Target, a DUF6984 domain-containing protein from Gammaproteobacteria: MRKLTPKEAEIINKLVTLAKLKIDTKNLLVRPLNDGGMGSLALGENYDKRMFGKQAAEFIFKDLDDTLISAALNLDLQGNLYELDLWKVDFSPTQVLQ

Starting binder, a nanobody (VHH): DVQLVESGGGLVQPGGSLRLSCAASGDTIDGYLMGWYRQAPGKQRELVATILTERIIGYADSVKGRFTISRDNAKNTVYLQMNSLRPEDTAVYYCNAKDISDLDNLTSYWGQGTLVTVSS

Folding the sequences together gives this model.
């Protein structure tokens, strides 16, 4: 597991603000998910033993090739950060995270 | 506001085909990011296909080559043509419309879903 990159932090902090959560993400540990290079992340420890609870926020932004990316912040059943769900609308790999 | 009504689901044998329709009312779907999602019992809802324009279309790997998303703006309707259906395609299929006029504060609209059962 690792800390967020600057771009990942920008995306997640915007989602945290949209969700009206008061969470400090500076030391958040994350693991890339296998999504074909679109950039989804497991958030926090014990991801594989926790369960999806709900989507807390979502926004769309443009990748470097002007294709739209959807970013969603998901929480587990306990209301803790669970998942960053990124997908590009044509399902190609994200460029802005590279 | 947009209201979405899915139709065209049913029981089909493996290898069969179905065409789902998503009829929209309340606003034109021109300019919305339209999508089909599915949810099998006990699983999370997953994205199947998206269409923004005739040239900007995406498919999940599990359906690529078998499913085709399209839209007819004159009928305010989005379609999902599903060919070569498999038992693992069994799910409730949902239409989604995302208003992308404010990318920082998305509004999404969902239909009630249409059941597709692929079984011998």
């Amino acid at each position: 597991m690792r800390k967020l990159t600057p771009k990942e932090a920008e995306i997640i902090n915007k989602l945290v603000t949209l969700a009206k959560l008061k969470i400090d993400t500076k030391n958040l540990l994350v693991r890339p998910l296998n999504d074909g290079g679109m950039g989804s992340l497991a958030l926090g420890e014990n991801y594989d033993k926790r369960m999806f609870g709900k989507q807390a926020a979502e926004f769309i932004f443009k990748d470097l090739d002007d294709t739209l990316i959807s970013a969603a912040l998901n929480l587990d059943l306990q209301g803790n950060l669970y998942e960053l769900d990124l997908w590009k609308v044509d399902f190609s790999p994200t460029q802005v995270l590279q | 506001d947009v209201q979405l009504v899915e139709s065209g689901g049913g029981l089909v044998q493996p290898g069969g085909s179905l065409r789902l329709s998503c009829a929209a009312s309340g606003d034109t779907i021109d300019g919305y990011l339209m999508g089909w999602y599915r949810q099998a019992p006990g699983k999370q809802r997953e994205l199947v296909a998206t269409i923004l324009t005739e040239r900007i279309i995406g498919y999940a790997d599990s359906v690529k080559g078998r499913f085709t998303i399209s839209r007819d703006n004159a009928k305010n309707t989005v379609y999902l043509q599903m060919n070569s259906l498999r038992p693992e395609d069994t799910a409730v299929y949902y239409c989604n419309a995302k208003d992308i006029s404010d990318l920082d504060n998305l509004t999404s609209y969902w239909g009630q879903g249409t059941l597709v059962t692929v079984s011998s």

The site lay mostly on the target's strands, which supplied E58, F59, I60 and W87. Loops added F52, V89, D90 and F91, and nearby helices carried K14 and L18. All structures and binding effects described here were inferred by computation, not observed in experiments.

In the starting model, the binder's L33, L47 and T50 gathered around the target's W87, while its G58 formed a backbone hydrogen bond with V89. The binder's CDR3 loop laid L103 and L106 against the strand running from E58 to I60, and formed salt bridges from K98 to the target's E58 and from D104 to K14. Framework residue Q44 rested on the target's F52.

Residues are numbered sequentially along each chain, not by an antibody scheme. Each design changed one binder residue and was compared with the reference, the best design up to that point.

## Design 1: G58E

Under G58E, the interface was predicted to become weaker. The binder's G58, in CDR2, had come close enough to the target's V89 for their backbones to hydrogen bond. With glutamate there, the complex could not be modelled with confidence. Glycine has only a hydrogen for a side chain, and such a close approach may leave no room for more. The starting binder remained the reference.

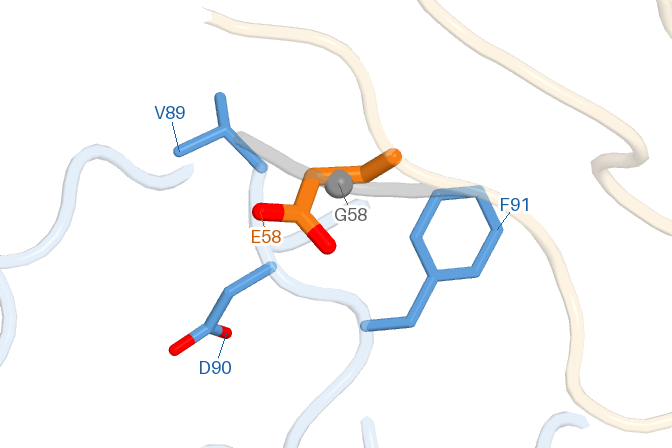
G58E beside the target's V89, D90 and F91, with the old side chain in gray, the new one in orange and target residues in blue. The close-ups each come from a single predicted structure, whose polar contacts are dashed; only those that persist from model to model count as bonds in the text.

## Design 2: L106Q

The modelled interface after L106Q was plausibly less stable, and the change was dropped. Leucine at this CDR3 position had packed against the target's E58, F59 and I60, whereas the glutamine version found no reliable placement. A polar amide is probably a poor partner for phenylalanine and isoleucine, which cannot repay the hydrogen bonds it gives up on leaving water.

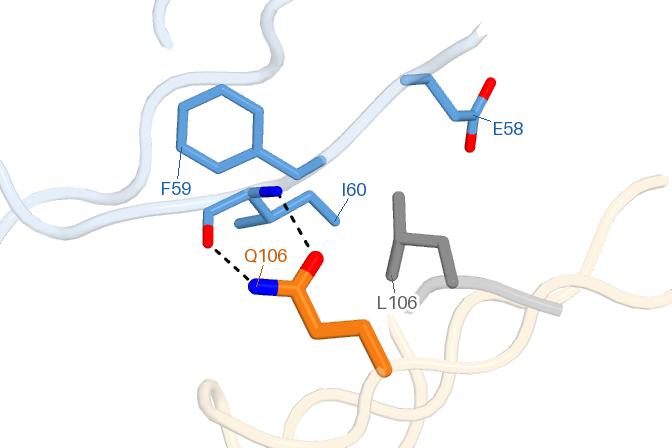
L106Q with the target's E58, F59 and I60.

## Design 3: L106Y

With L106Y introduced, the predicted verdict for binding was impairment. Leucine's packing on the target's E58, F59 and I60 again gave way to an uncertain complex. Tyrosine offers plenty of nonpolar surface, but its large, rigid ring may not fit against this strand. Leucine stayed.

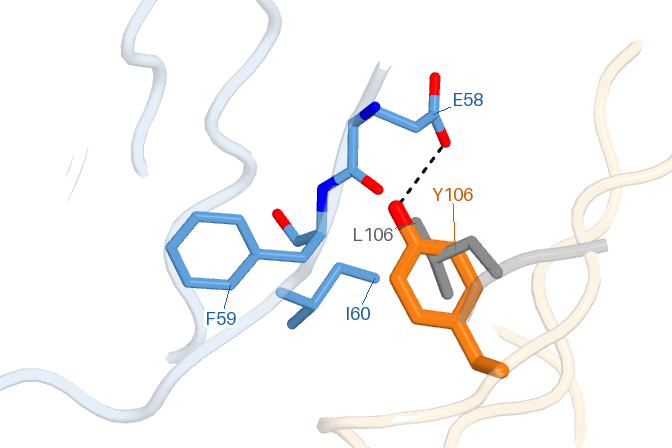
L106Y beside E58, F59 and I60 of the target.

## Design 4: G58R

G58R, in CDR2, was predicted to disfavor binding and was discarded. In place of glycine's backbone bond to the target's V89, there was no trustworthy binding arrangement to inspect. Arginine might have complemented the target's nearby D90, but a positive side chain had now fared poorly just as a negative one had. That pointed to size or backbone shape more than charge.

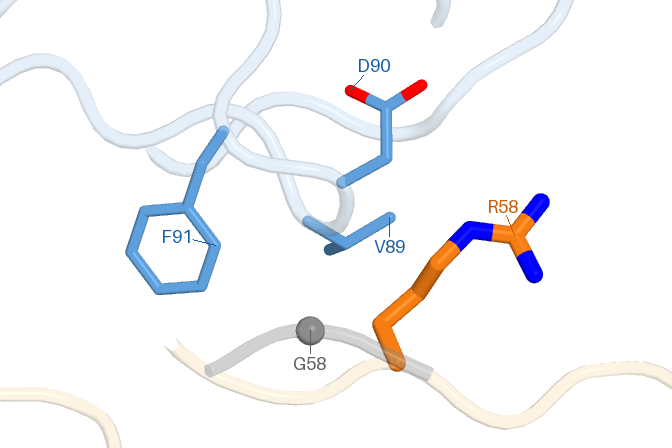
G58R near the target's V89, D90 and F91.

## Design 5: T50I

T50I loosened the binder's predicted hold on the target. In CDR2, threonine had both packed on the target's W87 and hydrogen bonded to the backbone of V89. Isoleucine is similarly branched, but it is larger and has no hydroxyl, and its position on the target could not be settled. Lost hydrogen bonding, crowding or both could have been responsible. The reference kept threonine.

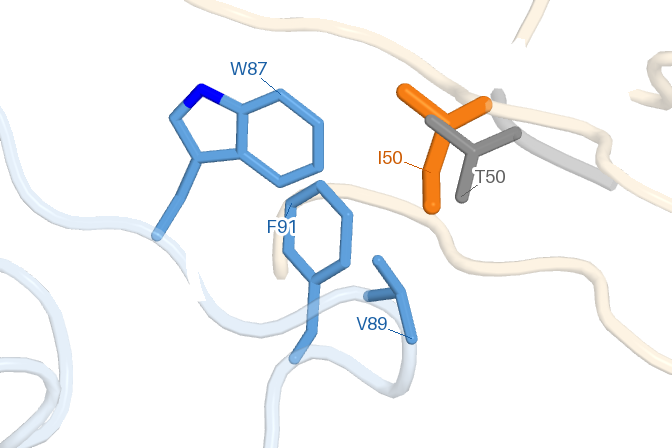
T50I with the target's W87, V89 and F91.

## Design 6: L106V

Under L106V, the interface was predicted to become stronger. Valine preserved leucine's packing on the target's E58, F59 and I60 and added a backbone hydrogen bond with E58. Elsewhere, the binder's A60 gained packing on F91, K98 on W87 and I100 on I60, while Q44 left F52.

Valine is shorter than leucine and well suited to an extended backbone, so it may have let CDR3 settle more snugly along the target's strand. This design became the reference.

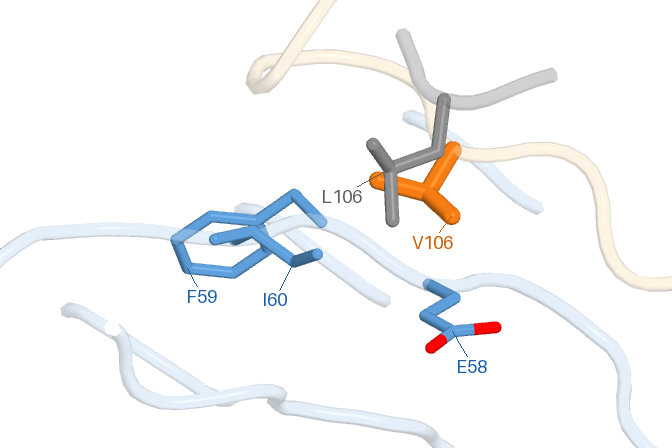
L106V against the target's E58, F59 and I60.

## Design 7: I57S

The modelled interface after I57S was plausibly more stable. This CDR2 isoleucine had only grazed the target's V89, and serine made similarly faint contact with V89 and D90.

The larger differences lay elsewhere. The binder's G58 recovered its backbone bond with V89, which the reference had lacked. Q44 returned to the target's F52 and switched its hydrogen bond from Y82 to E83, while A60 and I100 lost their packing. A small polar residue may suit this rim position better than an underused hydrophobic one, though serine's own contacts did not explain the gain. The new reference carried I57S/L106V.

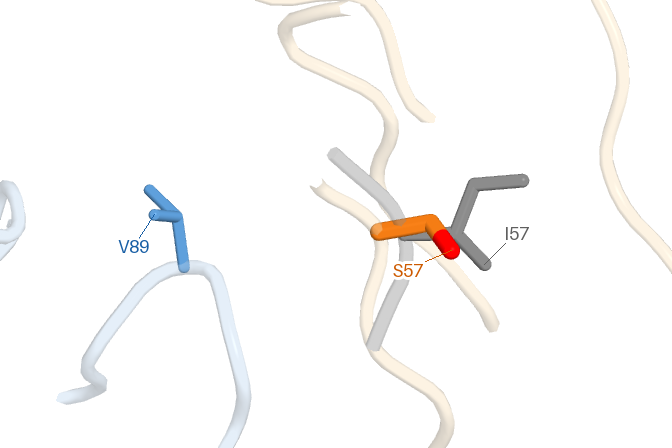
I57S near the target's V89.

## Design 8: V106L

When V106L was introduced, the predicted verdict was severe impairment. This restored the original leucine while keeping S57. Both side chains packed on the target's E58, F59 and I60, so the contacts alone did not account for the large drop. Valine had now outperformed leucine in two backgrounds, suggesting a preference for its compact shape, and it stayed.

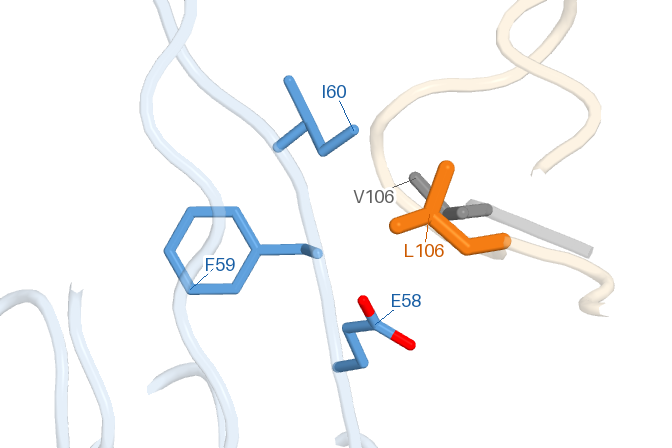
V106L alongside the target's E58, F59 and I60.

## Design 9: I56F

I56F was computed to disfavor binding. In CDR2, isoleucine had just brushed the target's V89, whereas phenylalanine packed against it. The binder's A60 also reached F91, and V106 formed a backbone bond with E58. However, the binder's G58 lost its bond to V89, and Q44 lost its contacts with F52 and E83. The ring may have gained local packing at the cost of shifting the binder, and the change was not kept.

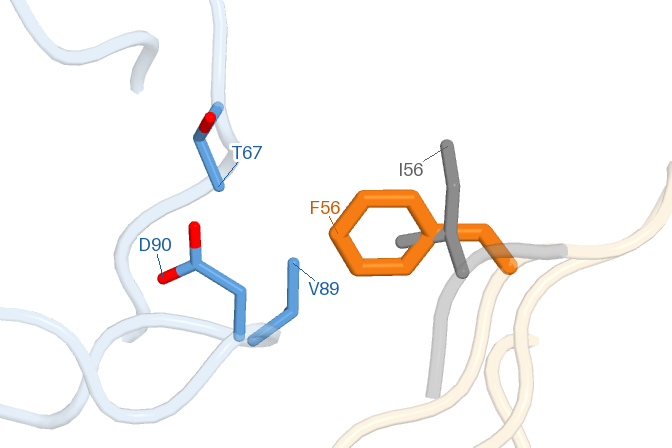
I56F with the target's T67, V89 and D90.

## Design 10: D104N

With D104N, the predicted hold was neither tighter nor looser. Aspartate in CDR3 had packed on the target's K14 and formed a salt bridge with it. Asparagine, similar in shape but neutral, kept the packing and made a hydrogen bond instead. The charge apparently added little, as is common for salt bridges that compete with water. The reference was unchanged.

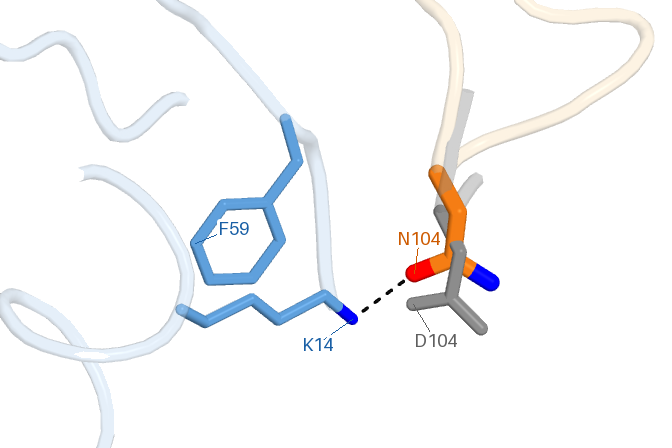
D104N near the target's K14 and F59.

## Design 11: I56W

Under I56W, the interface was expected to become weaker. Tryptophan made no lasting contact with the target, giving up even isoleucine's light touch on V89. The binder's Q44 came off F52, although A60 gained contact with F91, N105 with L18 and V106 with the backbone of E58. Both aromatic replacements had thus fared worse, perhaps because extra bulk here disturbed how CDR2 sat. I56 stayed.

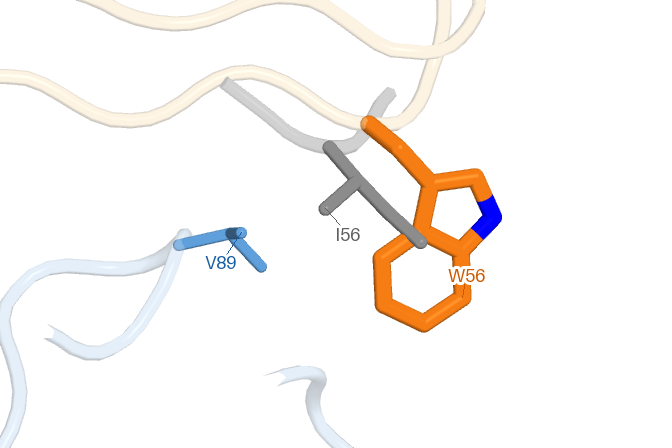
I56W beside the target's V89.

## Design 12: S108N

After S108N, the computed interface was plausibly more stable. Serine, late in CDR3, had scarcely reached the target's E58, while the longer asparagine hydrogen bonded to it. The binder's I100 also regained packing on I60, and D104 lost its packing on K14 but kept the salt bridge. An amide is a natural partner for glutamate, although the gain could also have come from a subtle adjustment of the loop. The reference now carried I57S/L106V/S108N.

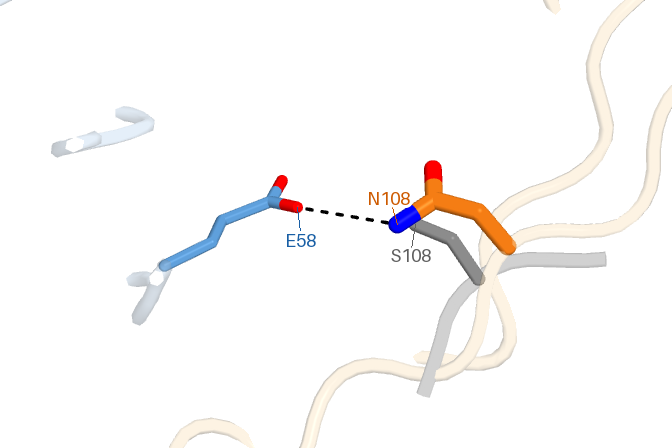
S108N with the target's E58.

## Design 13: E54D

With E54D introduced, the predicted verdict was no change. Neither glutamate nor aspartate at this CDR2 position made a persistent contact with the target. Shortening a side chain outside the interface while preserving its charge would be expected to matter little, and the reference kept E54.

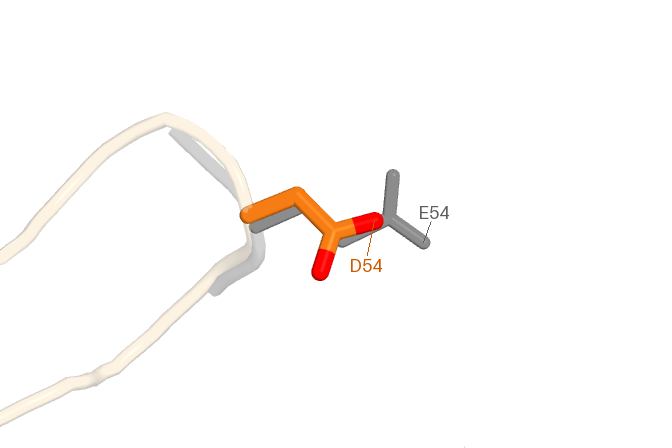
E54D, with no target residue close enough to be drawn.

## Design 14: G58A

G58A was predicted to disfavor binding strongly. Alanine packed on the target's D90 and F91, but glycine's backbone bond with V89 disappeared. The binder's K98 and I100 also lost their packing on W87 and I60. New contacts from D104 to K14, N105 to L18 and V106 to the E58 backbone did not compensate.

Even a methyl group was costly here. Together with the glutamate and arginine results, this suggested that the position needed either glycine's tiny size or its backbone freedom. Glycine stayed.

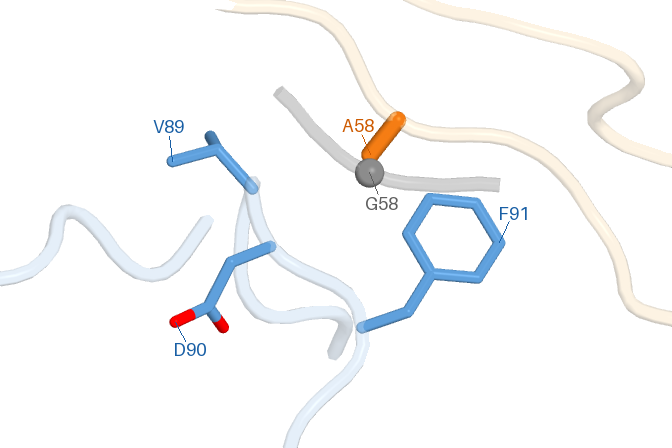
G58A against the target's V89, D90 and F91.

## Design 15: T50S

T50S left the modelled hold about as tight as before. Like threonine, serine packed on the target's W87 and hydrogen bonded to the backbone of V89. Threonine's methyl therefore seemed dispensable, and the contrast with isoleucine suggested that a small side chain with a hydroxyl was what mattered. With nothing gained, the reference kept T50.

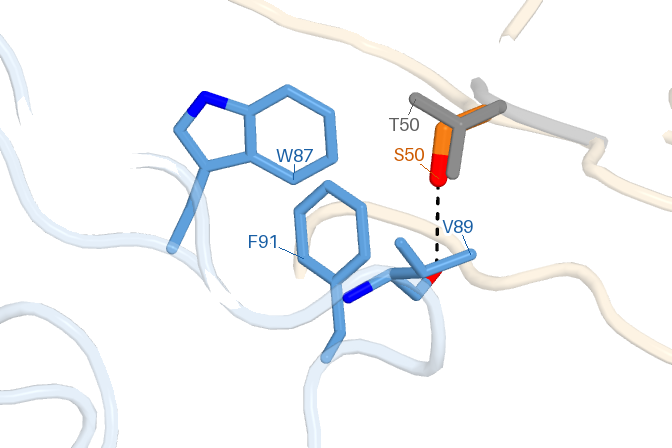
T50S beside the target's W87, V89 and F91.

## Design 16: D104M

Under D104M, the interface was predicted to become neither stronger nor weaker. The salt bridge to the target's K14 vanished, and methionine's flexible, nonpolar side chain packed on F59 instead. One modest interaction may have replaced another. As with asparagine, the negative charge appeared optional, but the reference retained D104.

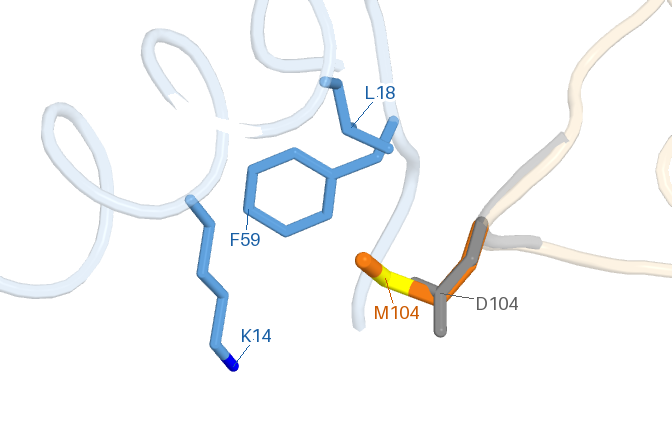
D104M with the target's K14, L18 and F59.

## Design 17: N108D

The modelled interface after N108D was plausibly as stable as before. Asparagine's hydrogen bond to the target's E58 was replaced by a negative charge close to that same glutamate. Like charges should repel, so the contacts did not explain this tolerance. The result cast doubt on the hydrogen bond as the sole reason for asparagine's advantage over serine, since the shape it shares with aspartate may also have helped. N108 stayed.

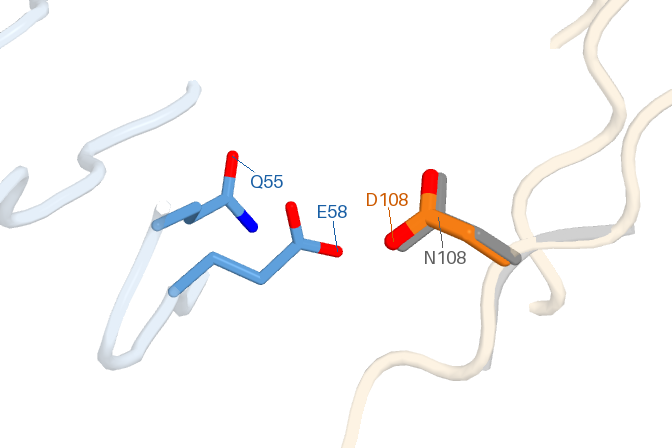
N108D near the target's Q55 and E58.

## What the target favored

The best design was design 12, carrying I57S/L106V/S108N. Its predicted binding was far better than that of the starting binder, though confidence in its modelled interface was only moderate.

Final sequence: DVQLVESGGGLVQPGGSLRLSCAASGDTIDGYLMGWYRQAPGKQRELVATILTERISGYADSVKGRFTISRDNAKNTVYLQMNSLRPEDTAVYYCNAKDISDLDNVTNYWGQGTLVTVSS

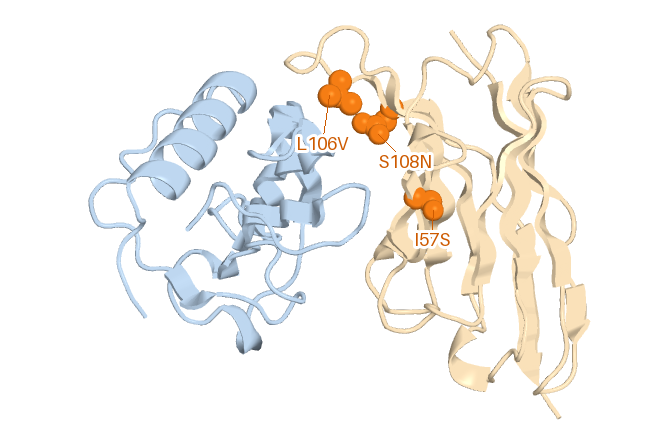
The whole final complex, with the target in pale blue, the binder in pale orange and the side chains that differ from the start as orange spheres.

The predictions favored a close fit to two parts of the target. Around W87, V89 and F91, the binder did best with glycine at 58 and a small hydroxyl-bearing residue, threonine or serine, at 50. Its L33 and L47 supplied hydrophobic packing there, although neither was varied. At the rim, serine was preferred to isoleucine at 57.

Along the target's strand from E58 to I60, the predictions favored compact, nonpolar valine at binder position 106, and asparagine at 108, with aspartate doing about as well. The binder's K98 paired with E58 and packed on W87, while I100 and L103 covered I60, but these positions were also untested. Position 104 accepted acidic, neutral polar and nonpolar side chains, and 54 accepted either acid.

The changes to avoid, on these predictions, were replacing the binder's G58, putting isoleucine at 50, adding an aromatic ring at 56, and using leucine, glutamine or tyrosine at 106. At the closest points of approach, small side chains that fitted were favored over larger ones offering more surface.